Biochemist: The target is a HEAT repeat protein from Saccharothrix, possibly a single domain of it: MLADIRTGDPQVANQALLELTYDDPDGDWVEPILLEHLAPKYDVRLRLLATTCLGHLARIHGKITRGTVVPTLRTLLSDPVVGGTAQDALDDIDQFAPAEPRARP

The starting binder is a nanobody, numbered sequentially along its chain: QVQLQESGGGLVQPGGSLRLSCIASGRTSSIIAIGWFRQVPGKERTFVSGIITGSDTTYYVNSVKGRFTISRDRAKNTVYLQMNSLKPEDTAVYYCAAVSYSPNERYWGQGTQVTVSS

Modelled complex:
């Protein structure tokens, strides 16, 4: 269906985020797209998927922009909808993209 | 379903400026991010700058922060990359890129050459 895919069909949006996360080789582009979709204005299934996909990026690339992603996920820990998923994503980040050695001159 | 047309590239001296334009047409309402990549011959395309359409949040690779500014004109479906303080290492083909909610639909323009030479 060609009508209003942008906002009205969360199943199509979910598939797009998943494929972007899995198939895109450039994490710098994907991270901000996923971070955008954490906002409460988006459908709950999309918010949960975007949260999970931030953990997937760490697993796929072995790195993530921790200075941005970690504080954002921490603000979600008390959210009754996504909080558990945010903890899971933080655990993935700690396992697959650990902080050390992060600072390089 | 989305077509991207770049313009504005050219030859410029170090320290100079260029403004790239990217006109989007077709089903532009489904675009979730639009921006710029660049490619030096023999290397992979790399991210330069982008705008998230839902929030107008802008992102930049560290090497261009403070020198490049991305913006858009929603009425014209056009994204701009203002490139100031250009350096020889900015020499590349610059591609406009967009991602839409349509699954696996990533769109690329034809590219525009930017050459910074003393």
């Amino acid at each position: 269906m060609l009508a209003d895919i942008r906002t009205g069909d969360p199943q199509v949006a979910n598939q797009a985020l998943l494929e972007l996360t899995y198939d895109d080789p450039d994490g710098d582009w994907v991270e901000p797209i996923l971070l955008e979709h954490l906002a409460p204005k988006y459908d709950v299934r999309l918010r949960l998927l975007a949260t999970t996909c931030l953990g997937h990026l760490a697993r796929i690339h072995g790195k993530i922009t921790r200075g941005t992603v970690v504080p954002t996920l921490r603000t979600l820990l008390s959210d009754p909808v996504v909080g558990g998923t945010a903890q899971d994503a933080l655990d993935d980040i700690d396992q697959f993209a650990p902080a050390e050695p992060r600072a390089r001159p | 379903q989305v077509q991207l047309q770049e313009s504005g590239g050219g030859l410029v001296q170090p320290g100079g400026s260029l403004r790239l334009s990217c006109i989007a047409s077709g089903r532009t309402s489904s675009i979730i991010a639009i921006g710029w990549f660049r490619q030096v011959p023999g290397k992979e395309r790399t991210f330069v700058s982008g705008i998230i359409t839902g929030s107008d949040t802008t992102y930049y690779v560290n090497s261009v922060k403070g020198r490049f500014t991305i913006s858009r004109d929603r009425a014209k479906n056009t994204v701009y990359l203002q490139m100031n303080s250009l350096k020889p290492e900015d020499t590349a083909v610059y591609y406009c890129a967009a991602v839409s909610y349509s699954p696996n639909e990533r769109y690329w323009g034809q590219g525009t050459q930017v050459t910074v030479s003393s």

Structural biologist: Every structure and binding effect here, however plausible, is computed rather than measured.

Biochemist: The first step is V99L in the binder's CDR3. Any predicted benefit?

Structural biologist: None, it's a large predicted liability. V99 rests against target L20 and W29, but the leucine variant has no reliable pose. The longer side chain may fit poorly in these surroundings. The starting design remains the template, the best design so far.

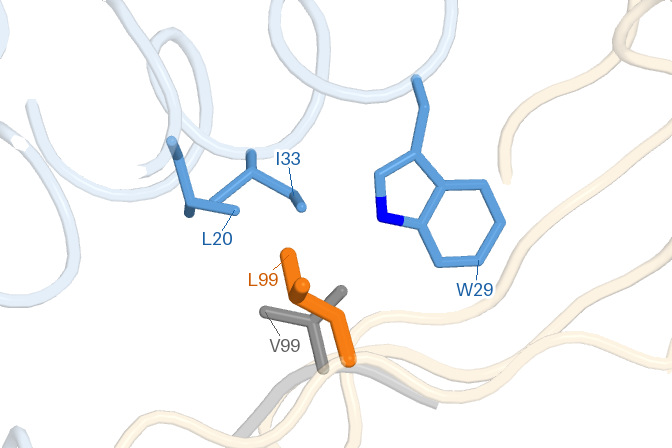
V99L near target L20, W29 and I33, with the old side chain gray, the new one orange and target residues blue. Only one of the repeated predictions is pictured each time, with dashes for its possible hydrogen bonds; the description keeps to bonds found in a majority of the models.

Biochemist: How would you classify R27N in CDR1 together with N104F in CDR3?

Structural biologist: Strongly affinity-enhancing, by prediction. R27 only grazes target L2, and N27 makes no lasting contact. N104 has a backbone hydrogen bond to target E19, whereas F104 lies against A16, L20, L49 and C53, a nonpolar helical patch suited to an aromatic ring. The binder repositions, its I32 gaining target H37 and L46 while its Y101 loses H37. Burying phenylalanine is a plausible cause, though neither substitution is tested alone. Both enter the template.

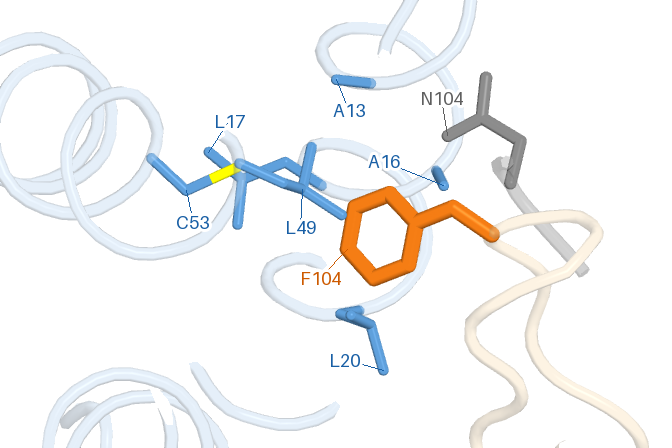
N104F with target A16, L20, L49 and C53.

Biochemist: What is the expected effect of I52L in CDR2?

Structural biologist: It's expected to enhance binding. I52 touches only target E36, while L52 also reaches P32 and I33. Binder Y59 additionally settles against target W29 and hydrogen-bonds to its backbone. Leucine branches farther from the main chain, which may suit this helix face better. We keep it.

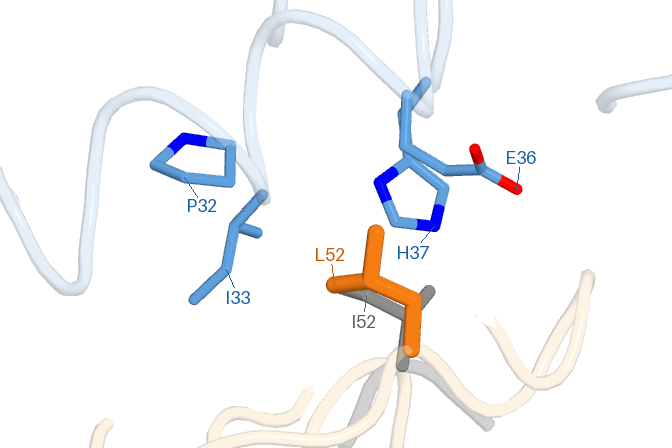
I52L with target P32, I33 and E36.

Biochemist: Rank Y59F in CDR2 plus F104L against the template.

Structural biologist: They look equivalent in the predictions. F59 still contacts target W29 and P32 but lacks the hydroxyl for the hydrogen bond. L104 keeps target A16 and L49 but loses L20, and binder L52 and Y101 shed contacts too. Those losses don't explain a tie, though both replacements are hydrophobic and may preserve enough packing. The template stays.

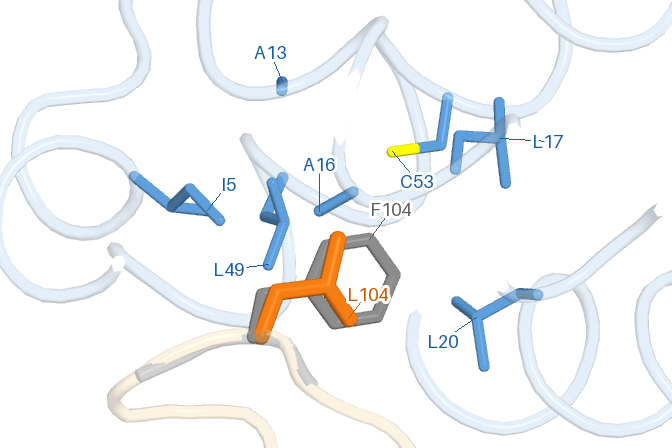
F104L with target A16, L20 and L49.

Biochemist: Does I31L in CDR1 make a better binder?

Structural biologist: No, a far poorer one is predicted. Neither residue holds a steady target contact, yet the pose moves. Binder R106 gains a salt bridge to target D24, while binder F37 and R45 lose target D23, and binder G54 loses its backbone hydrogen bond to target K41. The effect seems indirect, perhaps through loop shape. We keep I31.

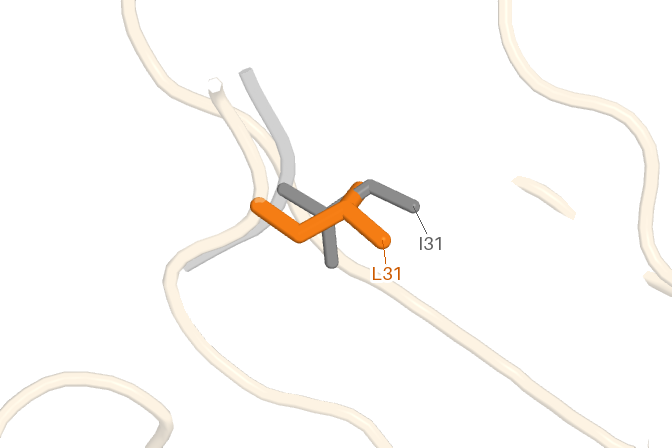
I31L, with no target residue close enough to draw.

Biochemist: Any benefit from G50I in CDR2 with F104Y?

Structural biologist: None, the pair is a severe predicted liability. G50 just brushes target W29, while I50 presses on W29 and P32. Y104 contacts target E19 and L20, giving up phenylalanine's A16 and L49. The binder shifts, and its Y59 loses the hydrogen bond. Bulk at 50 or a hydroxyl in a nonpolar patch could be responsible. Both are dropped.

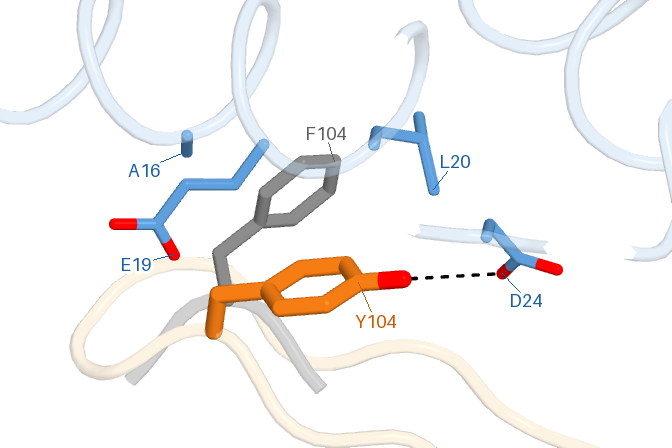
F104Y with target A16, E19 and L20.

Biochemist: Classify A33F in CDR1 combined with G50M.

Structural biologist: Sharply affinity-reducing in the model. Binder A33 sits against target I33, and G50 skims target W29. With both enlarged, no credible pose emerges. These small residues may leave room for the target's side chains, but I can't apportion the blame. The template is unchanged.

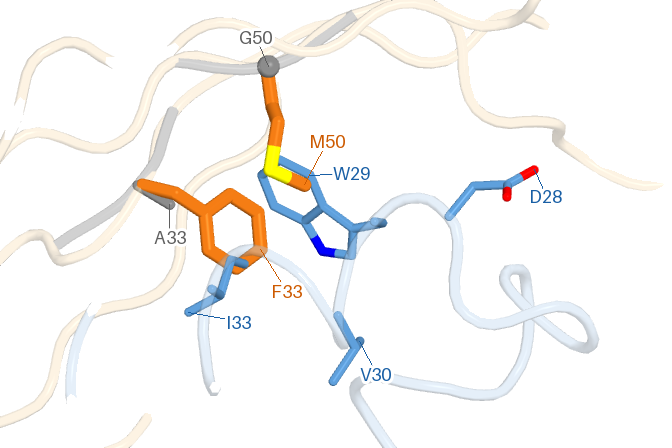
A33F and G50M near target W29 and I33.

Biochemist: What should we expect from L52F with R106F in CDR3?

Structural biologist: Much weaker predicted binding. L52 fits against target P32, I33 and E36, while R106 leans on target L20 and hydrogen-bonds to the E19 backbone. The variant has no dependable pose. A rigid ring might crowd position 52, and at 106 it replaces a hydrogen-bond donor whose positive charge suits this acidic region. Neither is kept.

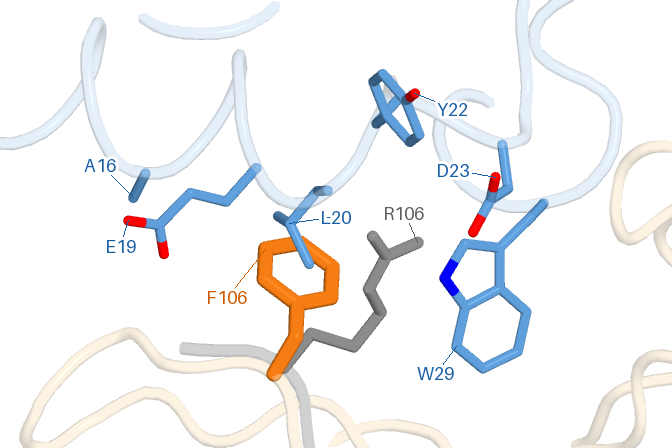
R106F near target E19, L20 and D23.

Biochemist: Which ranks higher, A97V in CDR3 or the template?

Structural biologist: The template is predicted to bind more strongly, so it stays. Valine turns a glancing contact with target W29 into real packing, and binder R106 gains packing on target E19. But binder L52 loses target P32, and the hydrogen bonds from binder G54 and Y59 disappear. Extra bulk beside W29 may nudge CDR2 out of place.

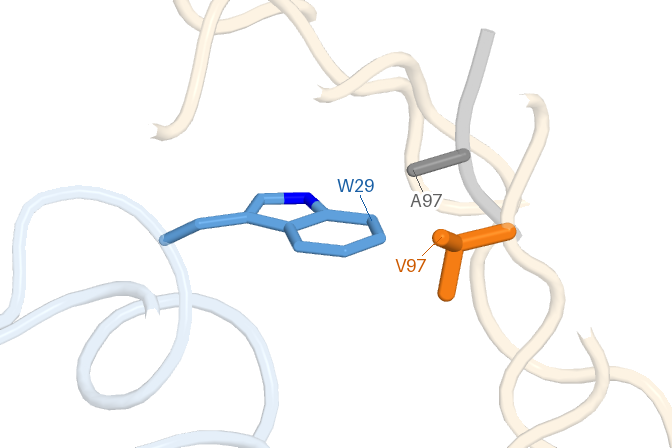
A97V with target W29.

Biochemist: Does S55R in CDR2 with E105L in CDR3 improve the binder?

Structural biologist: No, it's predicted to be much poorer, with no trustworthy pose. S55 hydrogen-bonds to target E36, while E105 has no consistent partner. Arginine could in principle pair with glutamate, but may be too long for a spot that serine already bridges. E105L could also contribute. Both are discarded.

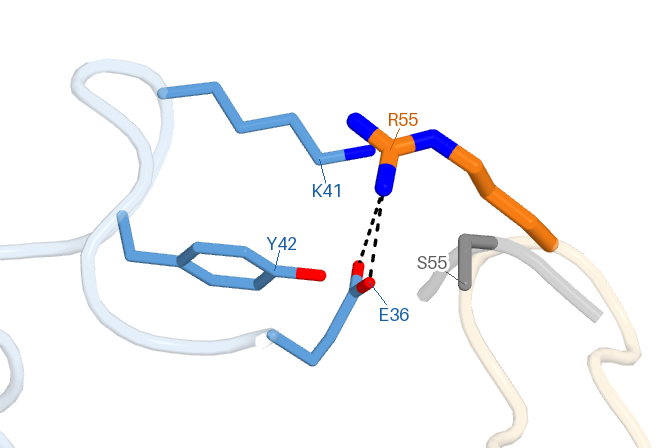
S55R near target E36, K41 and Y42.

Biochemist: Any benefit from A98Y and V99L together in CDR3?

Structural biologist: Yes, a predicted benefit. Neither residue at 98 steadily touches the target. L99 retains valine's contacts with target L20 and W29 and adds I33, extending the hydrophobic packing. Binder F104 gains target N14, although binder Y101 loses hydrogen bonds to target D43 and the L46 backbone. This becomes the template.

Biochemist: Yet V99L alone fares badly in the starting design.

Structural biologist: So its value apparently depends on context. Y98 may reshape the loop, or the substitutions already adopted may make room for leucine. These variants don't distinguish the two.

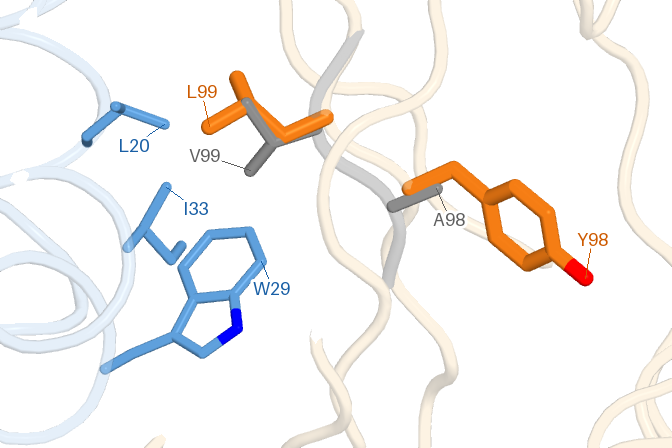
V99L and A98Y with target L20, W29 and I33.

Biochemist: How do you classify G35A in CDR1 with G54E in CDR2?

Structural biologist: As markedly affinity-reducing, by prediction. G35 lies at the edge of target W29, and G54 makes a backbone hydrogen bond to target K41. The variant finds no convincing pose. Glycine permits close approaches and unusual backbone angles, and either site might need that. Both glycines stay.

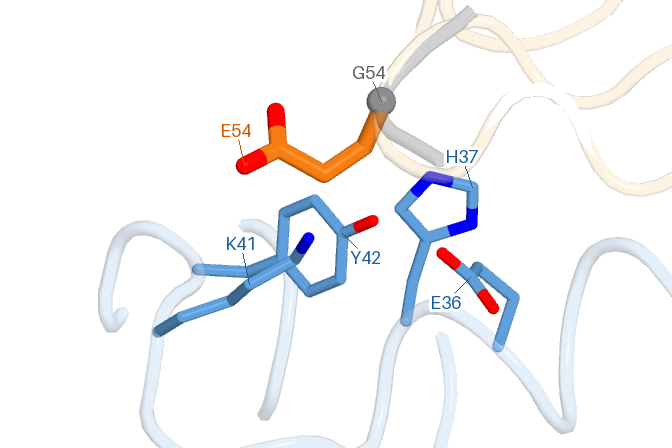
G54E near target E36, H37 and K41.

Biochemist: What is the expected effect of L52I plus S55R?

Structural biologist: It's expected to diminish binding greatly, and the pose is uncertain. In the template, L52 contacts target I33 and E36, and S55 hydrogen-bonds to E36. Earlier designs dock with isoleucine, whereas both arginine variants lack a settled pose, so I suspect S55R more. Neither carries forward.

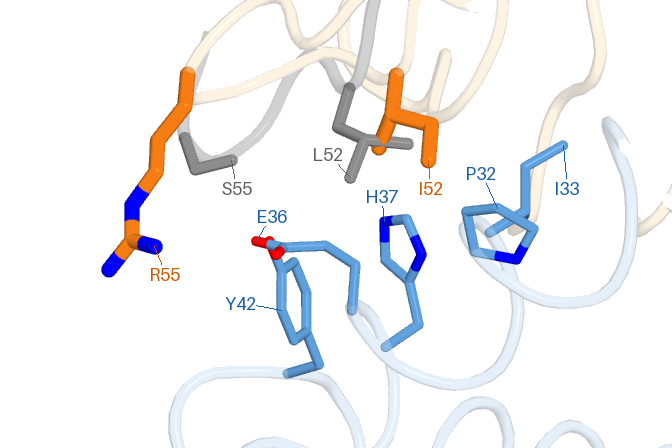
L52I and S55R near target I33 and E36.

Biochemist: Rank F104Y alone against the template.

Structural biologist: The template wins by a wide predicted margin and stays. F104 nestles among target N14, A16, L17, L20, L49 and C53, while the tyrosine variant can't be placed reliably. Only a hydroxyl differs, suggesting this largely nonpolar pocket has no room or hydrogen-bond partner for it.

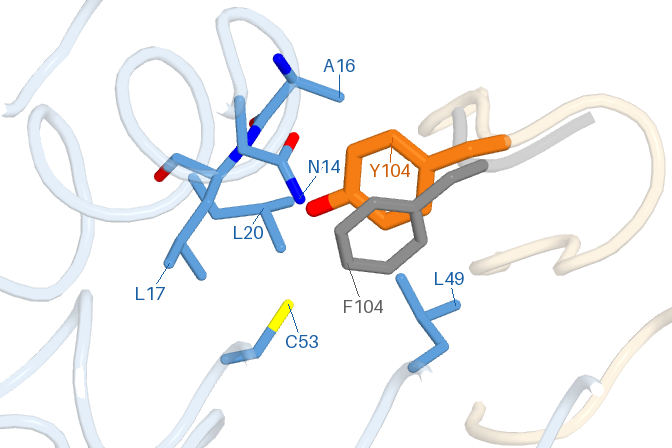
F104Y near target A16, L17, L20, L49 and C53.

Biochemist: Is the L99E, F104P version a better binder?

Structural biologist: No, it's modelled as far poorer. E99 still meets target L20 and W29, even hydrogen-bonding to W29, but loses I33. P104 touches only target A16 and E19. The pose changes, and binder I32 leaves target H37 and L46. Putting charge among hydrophobic residues and vacating the pocket could both be costly. We retain L99 and F104.

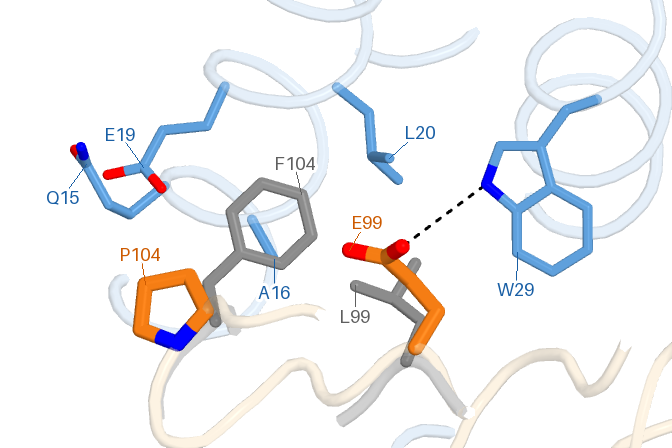
L99E and F104P with target A16, E19, L20 and W29.

Biochemist: Any benefit from S55H?

Structural biologist: None, it's a major predicted liability. Serine's hydrogen bond to target E36 gives way to a complex with no clear pose. Histidine can also hydrogen-bond, so size or geometry is the likelier problem, consistent with the arginine variants. S55 stays.

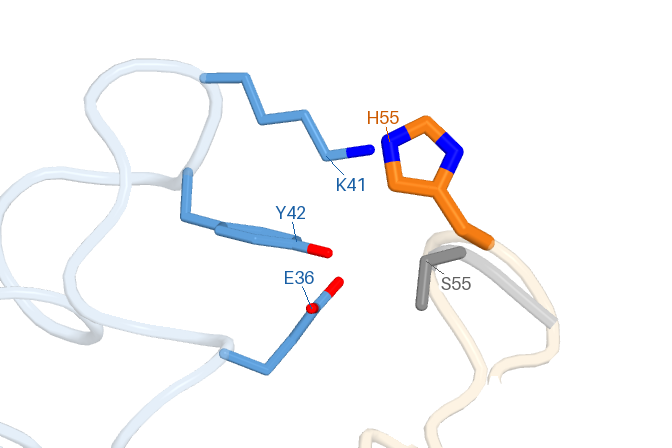
S55H near target E36, K41 and Y42.

Biochemist: And how do you classify G50P?

Structural biologist: Strongly affinity-reducing in the prediction. Glycine lightly touches target W29, and with proline no reliable arrangement appears. Proline restricts the backbone and removes its amide hydrogen, which may distort the strand beside W29. It isn't adopted.

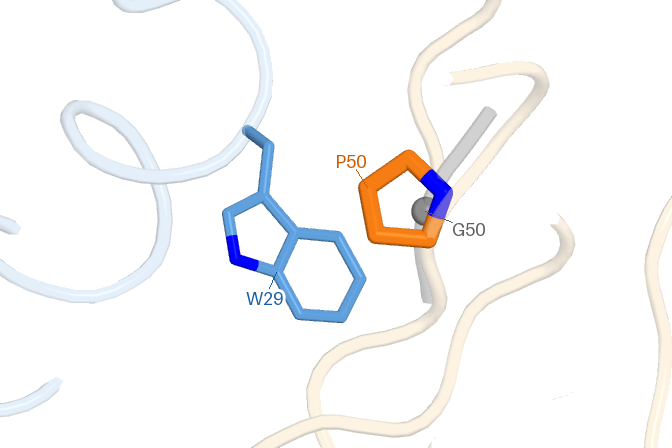
G50P near target W29.

Biochemist: Which design is best overall?

Structural biologist: The one carrying R27N, I52L, A98Y, V99L and N104F. It has a confidently modelled interface and is predicted to bind far better than the start: QVQLQESGGGLVQPGGSLRLSCIASGNTSSIIAIGWFRQVPGKERTFVSGILTGSDTTYYVNSVKGRFTISRDRAKNTVYLQMNSLKPEDTAVYYCAYLSYSPFERYWGQGTQVTVSS

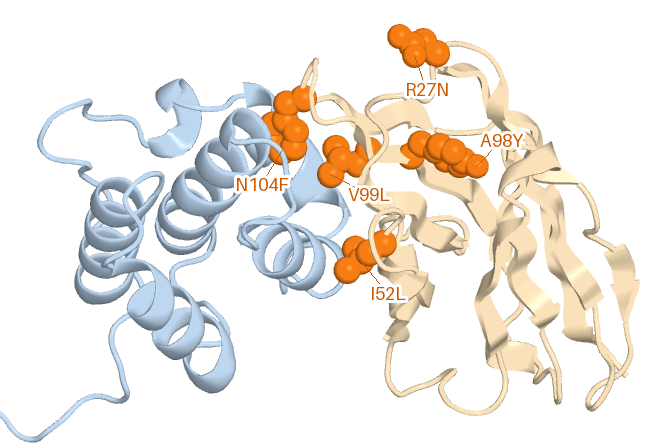
The whole final complex, with the target pale blue, the binder pale orange and side chains that differ from the start as orange spheres.

Biochemist: What does this target want from a binder?

Structural biologist: The predictions favor hydrophobic coverage of two neighboring areas. The pocket around target A16, L17, L20, L49 and C53 suits phenylalanine at binder 104, with leucine tolerated alongside Y59F. Target W29 and I33 are covered collectively by binder I32, A33, F37, F47, L52, Y59, A97 and L99. Leucine is preferred to isoleucine at 52, while at 99 it is favored only in the later setting with Y98.

Polar contacts border that core: binder S55 with target E36, the binder G54 backbone with target K41, and binder R106 with target D23, through a salt bridge, and the E19 backbone.

The predictions favor keeping G50, S55 and A97 small, retaining I31 despite its lack of contacts, and avoiding tyrosine at 104. More tentatively, since these come only in pairs, they argue against enlarging A33, G35 or G54, aromatic rings at 52 or 106, negative charge at 99 and proline at 104.